User: The target is a PadR family transcriptional regulator from Bacillota: MENNLQKHIPLTETMFLVLFTMLEENYGYKVSQDVEEITNGRIILGPGTLYGAINNLNKKGWIKLVNKDNSGKKVYIATDIGRELVSLEIKRMRNLVLKGEKKVKKEEDYE

The starting nanobody, numbered sequentially, is: QVQLVESGGGLVQAGGSLRLSCAASERTDSIDIMGWFRQAPGKEREFVAAILWRPGGPDYADSVKGRFTISRDNNKNTISLQMNSLKPEDTAVYYCAAMHDVGEATSPSDYDHWGQGTQVTVSS

This is the structural model for those sequences.
Amino acid sequence: MENNLQKHIPLTETMFLVLFTMLEENYGYKVSQDVEEITNGRIILGPGTLYGAINNLNKKGWIKLVNKDNSGKKVYIATDIGRELVSLEIKRMRNLVLKGEKKVKKEEDYE
Amino acid sequence: QVQLVESGGGLVQAGGSLRLSCAASERTDSIDIMGWFRQAPGKEREFVAAILWRPGGPDYADSVKGRFTISRDNNKNTISLQMNSLKPEDTAVYYCAAMHDVGEATSPSDYDHWGQGTQVTVSS
Repeated sequence: MENNLQKHIPLTETMFLVLFTMLEENYGYKVSQDVEEITNGRIILGPGTLYGAINNLNKKGWIKLVNKDNSGKKVYIATDIGRELVSLEIKRMRNLVLKGEKKVKKEEDYE
Repeated sequence: QVQLVESGGGLVQAGGSLRLSCAASERTDSIDIMGWFRQAPGKEREFVAAILWRPGGPDYADSVKGRFTISRDNNKNTISLQMNSLKPEDTAVYYCAAMHDVGEATSPSDYDHWGQGTQVTVSS
């Protein structure tokens, strides 16, 4: 099970962030807002990129439509597969961060 | 009920500039996307630009990239379209549109509200 999902990592940054913002129920407008906030303004999604990412995640079964709110807005949440992919991607990035920090710290110690 | 009113159209020579504005009459908290479309005589309405109404970026049709800039002013419930380096091919009625949920920004059928349009004429 986990081995089959490894073939999907690394995720693109946009796909990871959009999927990540849907670990709890979320909707399109708020997803873009959350991504901008998480990245401190570095990533500002346009409508096409946002809609394309949501469609792609939905077709892959990594998110699912849960409901529509009273105004008719679609609400999504990550599936079990989507959640596991977020965890695998975080693990991959954490390992690289830990190794990178050790290398940078060694350089400081020699100076 | 959201009502959209365009302004800023007119006659301009090729190479010139115009700035269109679109005012929303009331509550825009429920709007996710606003956009601009245009329609030349005898042609179908075509996508020009769209922007996420809250924090978010724009998208443009390829034919206007680098020449047109969409922007928003949430305090005034307006969007604008700055049109530079205008060409005779840009001659059309320009329509403001709004969509309540994130959908296909280039598809007119996904938009819930439309303005009445403003004429832009670019002469050679």

Every structure and binding outcome here is a computed prediction, not an experimental measurement.

Consider H100M with E104M in the binder's CDR3. Does this raise, lower or preserve predicted binding?

Model: It lowers it sharply. In the starting design, His100's backbone hydrogen-bonds to target Lys73, and Glu104 rests against target Tyr51. With two methionines, the nanobody cannot be placed reliably, and either edit could be responsible.

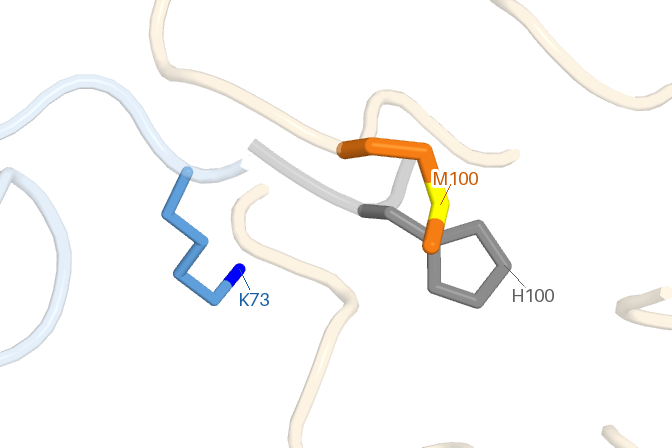
H100M near target Lys73, with the old side chain gray, the new one orange and target residues blue. Throughout, dashed lines are the polar contacts of just the one model drawn; the text counts only contacts that most of the models share.

User: Is it correct that G57L, in CDR2, outperforms the incumbent, the best design so far?

Model: Incorrect; it is predicted to underperform badly. Binder Gly57 forms a backbone-to-backbone hydrogen bond with target Leu45. Leucine leaves the binding mode uncertain, perhaps because that close approach needs glycine's small size and flexibility.

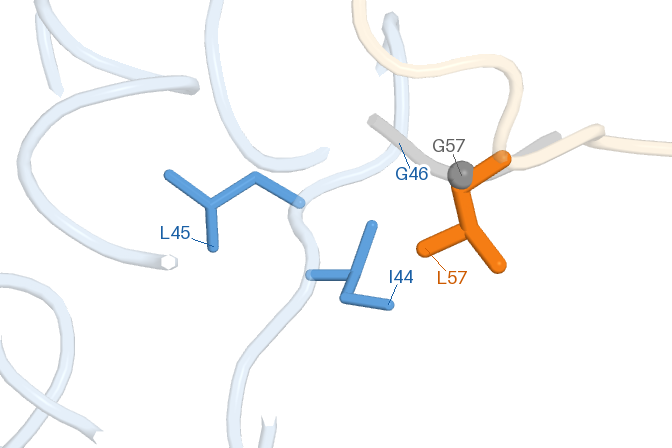
G57L beside target Ile44, Leu45 and Gly46.

User: Is combining D32I, R54Y and D101W neutral for binding?

Model: No, it is predicted to be very detrimental. Binder Asp32, in CDR1, forms a salt bridge with target Lys73 and, like Arg54, touches target Tyr29. Binder Asp101 meets Lys73 and hydrogen-bonds to target Lys74's backbone. No dependable complex emerges, plausibly because two acids beside these lysines become hydrophobic.

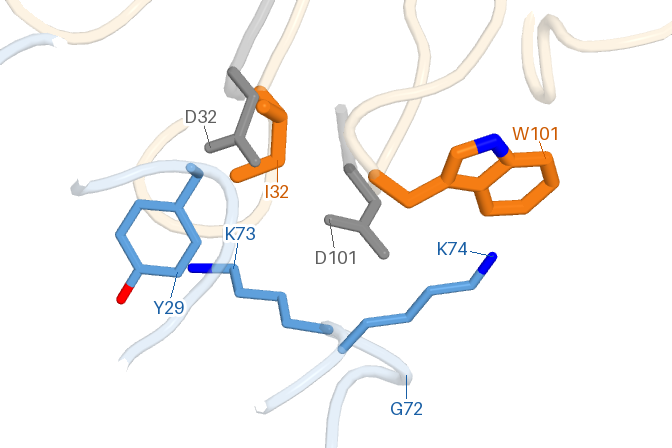
D32I and D101W with target Tyr29, Lys73 and Lys74.

User: Consider D59E with G103R. Does predicted binding rise, fall or hold?

Model: It rises, and this mutant becomes the incumbent. Binder Glu59 keeps aspartate's hydrogen bond to target Gly48's backbone but loses contact with target Gly46 and Pro47. Binder Arg103 only grazes target Tyr51, as glycine did. These contacts don't explain the gain.

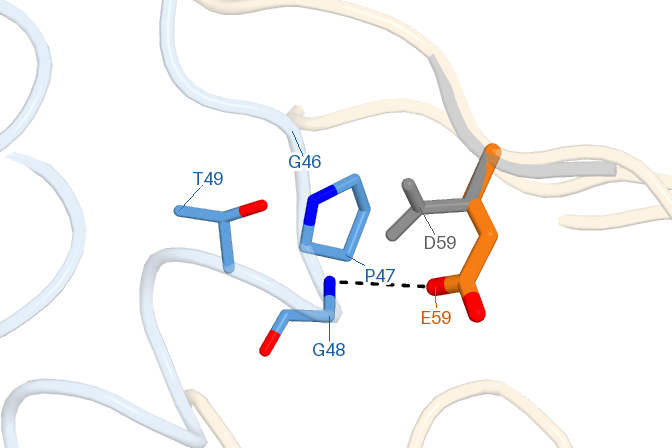
D59E beside target Gly46, Pro47 and Gly48.

User: Is it correct that P55K, in CDR2, beats the incumbent?

Model: Correct; it is predicted to bind better and is carried forward. Binder Lys55 retains proline's backbone hydrogen bond to target Ser32 and its contact with target Gln33, while also reaching target Glu36. A long, positive side chain probably suits that acidic spot on the helix.

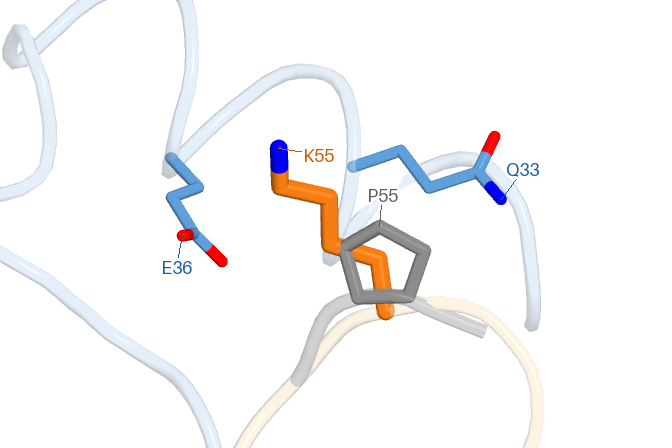
P55K with target Gln33 and Glu36.

User: Is S30K with R103T a neutral change?

Model: No, predicted binding suffers greatly, and the pose becomes unreliable. Binder Ser30's backbone hydrogen-bonds to target Lys73, so a lysine here may bring repulsion. Binder Arg103 only skims target Tyr51, but its replacement could also matter.

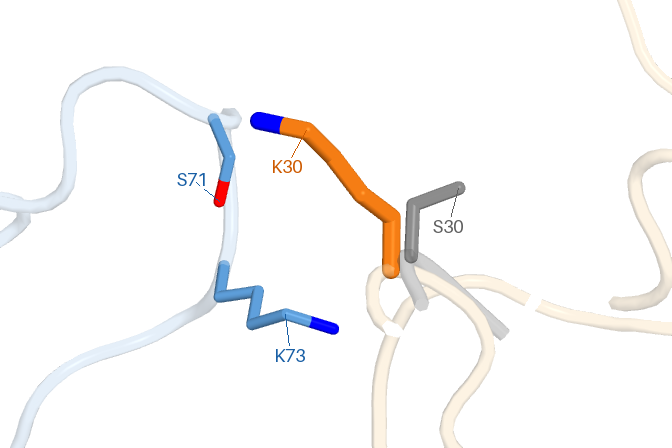
S30K near target Ser71 and Lys73.

User: Consider R54N. Does it raise, lower or preserve binding?

Model: It lowers it in the prediction. Binder Arg54 lies against target Tyr29, though close to the like charge of target Lys73. Asparagine removes that charge but hardly reaches the ring, and binder Val102 and Glu104 lose contact with target Tyr29 and Tyr51, respectively. The lost packing seems to outweigh any electrostatic relief.

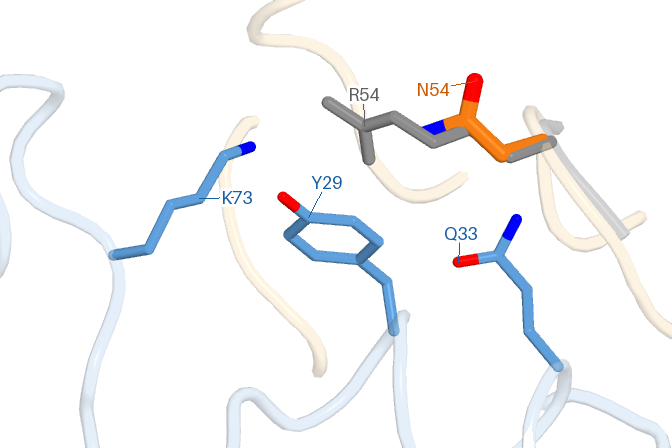
R54N with target Tyr29, Gln33 and Lys73.

User: Is it correct that D101T outperforms the incumbent?

Model: Incorrect; it is predicted to do far worse, with no trustworthy pose. In this incumbent, binder Asp101 only brushes target Lys73 and Lys74, so direct contacts explain little. Its negative charge may matter near those lysines, or it may shape CDR3.

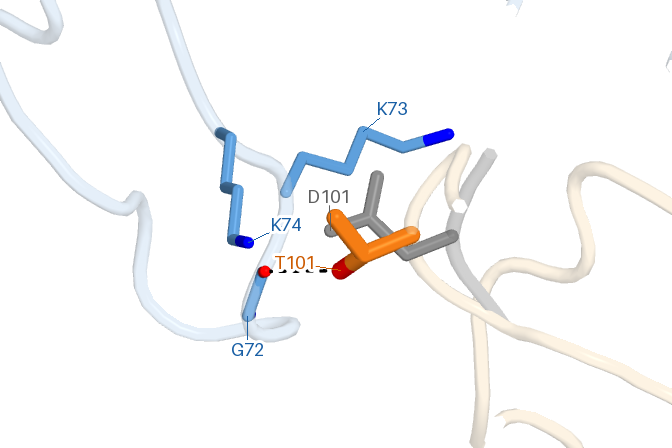
D101T beside target Gly72, Lys73 and Lys74.

User: Is G57N neutral?

Model: No, it is computed to be strongly detrimental. Binder Asn57 hydrogen-bonds to target Ser32, Glu36 and the Leu45 backbone, but glycine's backbone-to-backbone bond goes, as does binder Lys55's bond to Ser32. The new contacts apparently cannot compensate for disturbing the loop's fit.

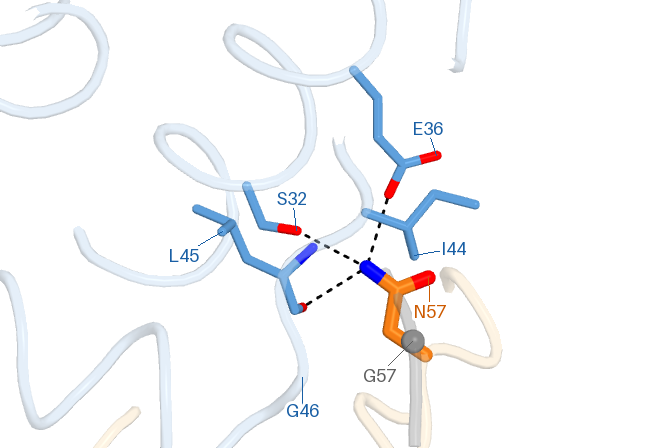
G57N among target Ser32, Glu36, Ile44 and Leu45.

User: Consider R54K, D101G and R103M together. Does binding rise, fall or hold?

Model: It is predicted to fall. Binder Lys54 still meets target Tyr29, and positions 101 and 103 remain marginal contacts. However, target Lys73 loses its hydrogen bond with binder Ser30 and its salt bridge with binder Asp32. That may explain the drop, though no single edit can be blamed.

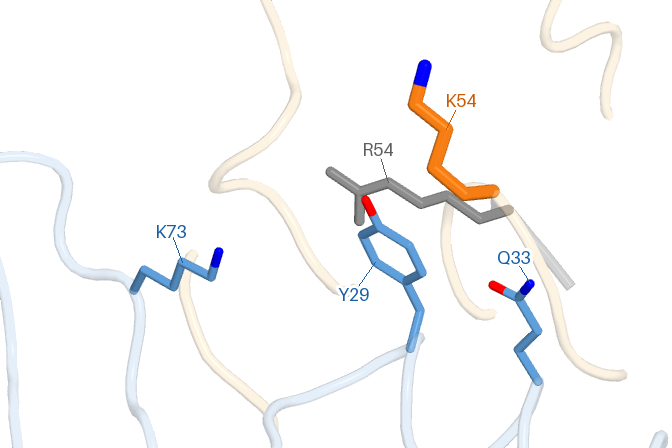
R54K with target Tyr29, Gln33 and Lys73.

User: Is it correct that combining P58I, E59D and A105V outperforms the incumbent?

Model: Correct; predicted binding improves, and all three edits are kept. Binder Val105 sits against target Pro47 and Gly48, whereas alanine scarcely reached Pro47. The restored binder Asp59 still bonds to Gly48's backbone, and Ile58, like proline, makes little contact. Valine's added hydrophobic surface is a plausible contributor, but is not tested alone.

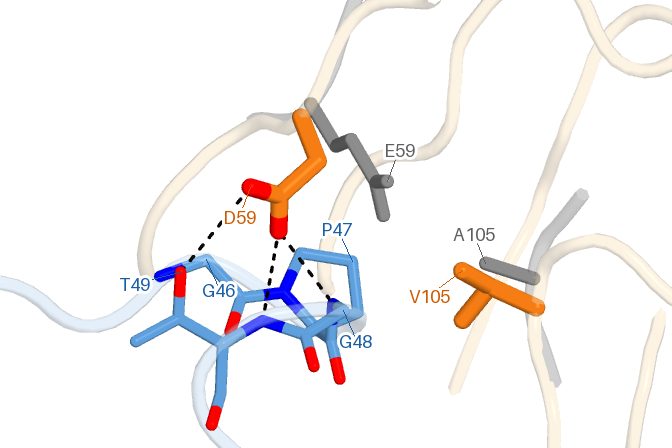
E59D and A105V beside target Gly46, Pro47 and Gly48.

User: Is G56A with G57S neutral?

Model: No, it is predicted to be very harmful. Binder Ala56 loses glycine's faint target contacts. Binder Ser57 bonds to target Leu45's backbone, but the backbone-to-backbone pairing disappears, and binder Leu52 leaves target Leu50. Even small side chains may distort this stretch.

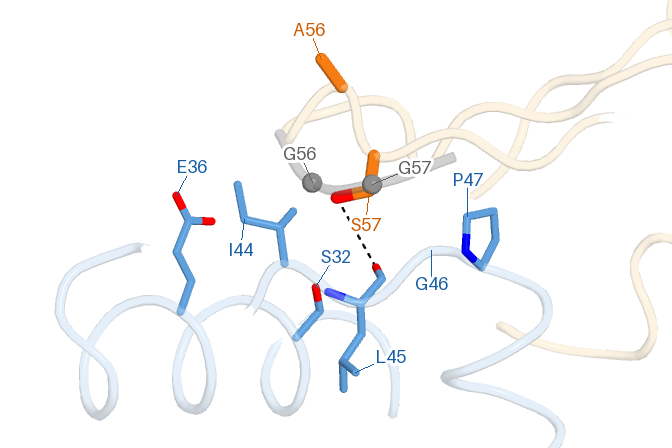
G56A and G57S near target Glu36, Ile44 and Leu45.

User: Consider D32F, D101T and R103D. Do they raise, lower or preserve binding?

Model: They lower predicted binding steeply, leaving no credible pose. The binder gives up both acids that meet target Lys73, and an acid at the peripheral position 103 does not rescue it. D101T was already very damaging alone, so the other edits' effects are unclear.

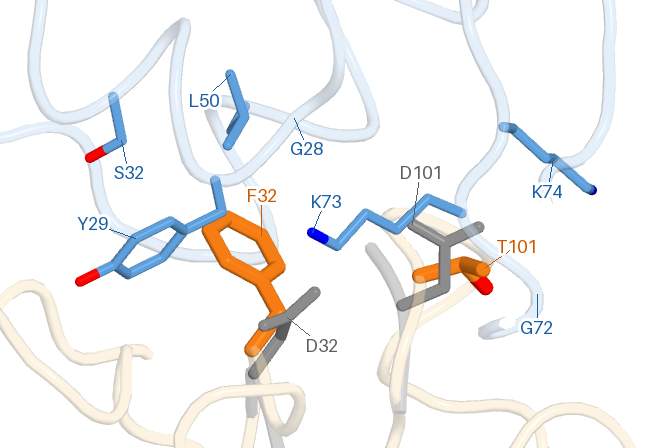
D32F and D101T with target Tyr29, Lys73 and Lys74.

User: Is it correct that the S30T, G57Y and V102L mutant beats the incumbent?

Model: Incorrect; it is predicted to fall far behind, and its placement is uncertain. Binder Ser30 bonds to target Lys73, while binder Val102 nestles against target Gly28, Leu50 and Tyr51. Larger residues might crowd either site, but losing binder Gly57 could be enough, given its earlier replacements.

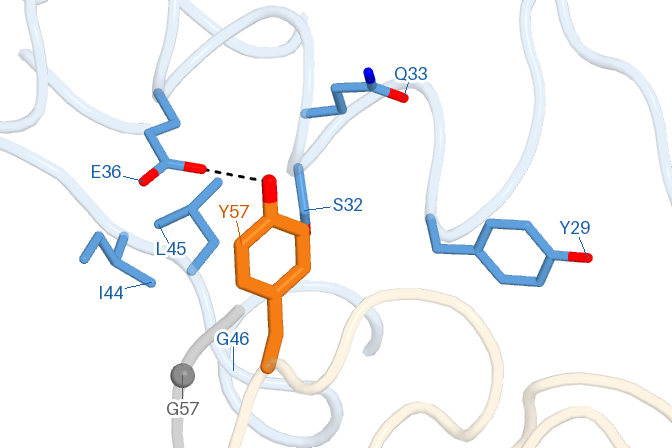
G57Y near target Ser32, Glu36 and Leu45.

User: Is L52Y, in CDR2, neutral?

Model: No, it is predicted to be detrimental. Binder Leu52 touches target Tyr29, Pro47 and Leu50. Tyrosine adds target Ser32 and Gly46 but loses Leu50, and binder Gly57's bond to target Leu45 breaks. The bulkier ring probably displaces the loop.

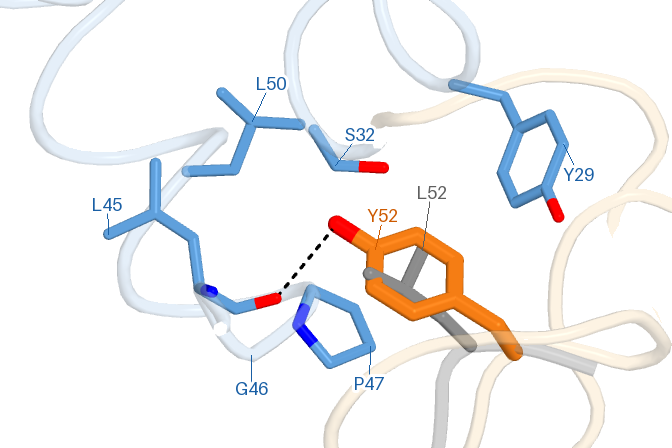
L52Y among target Tyr29, Ser32, Pro47 and Leu50.

User: Consider G57S, D59I and R103N. Does binding rise, fall or hold?

Model: It falls heavily in the prediction, with no convincing complex. Isoleucine cannot make binder Asp59's side-chain hydrogen bond to target Gly48, and serine may upset the pairing with target Leu45. Binder Arg103 had little contact to lose. Their separate effects are unresolved.

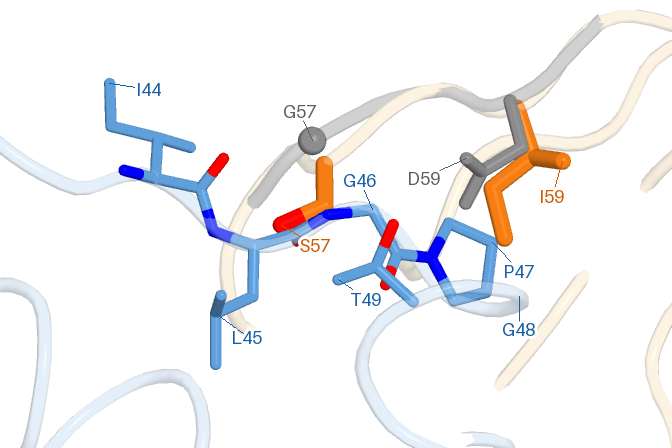
D59I and G57S, overlaid on the earlier design's pose, near target Leu45, Pro47 and Gly48.

User: Which design is best overall?

Model: The one carrying P55K, P58I, G103R and A105V, with position 59 back to aspartate. It is predicted to bind far better than the start, with moderate confidence in its interface: QVQLVESGGGLVQAGGSLRLSCAASERTDSIDIMGWFRQAPGKEREFVAAILWRKGGIDYADSVKGRFTISRDNNKNTISLQMNSLKPEDTAVYYCAAMHDVREVTSPSDYDHWGQGTQVTVSS

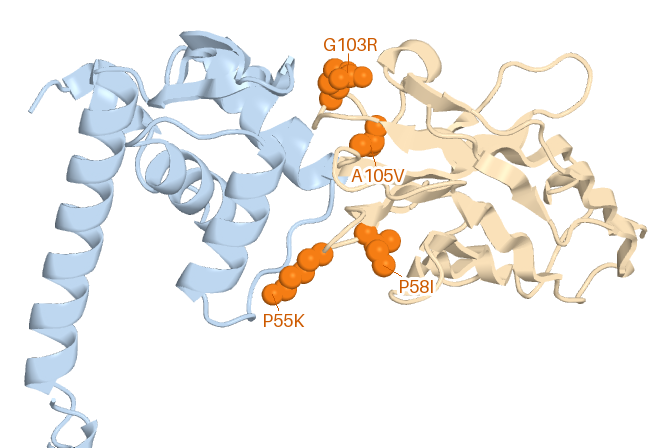
The final complex, with the target pale blue, the binder pale orange and side chains that differ from the start as orange spheres.

User: What does this target want from a binder?

Model: In CDR2, the predictions favor Gly57 for backbone pairing with target Leu45, Lys55 for a salt bridge with target Glu36, and an acid at 59 to bond with target Gly48. Binder Leu52 and the long Arg54 suit target Tyr29.

Around target Lys73, they favor keeping binder Asp32 and Asp101, plus the backbone bonds from Ser30 and His100. The best design also sets compact hydrophobic residues against the target: Ile33 and Val105 at Pro47, and Val102 at Leu50 and Tyr51. Of these residues, only 52, 54, 55, 57 and 101 were changed singly, so the other preferences are less certain.

The predictions argue against replacing binder Gly57, putting a bulky ring at 52, shortening 54 to asparagine, or removing the acids near the target's lysines. Extra contacts do not appear to help when the backbone pairing is lost.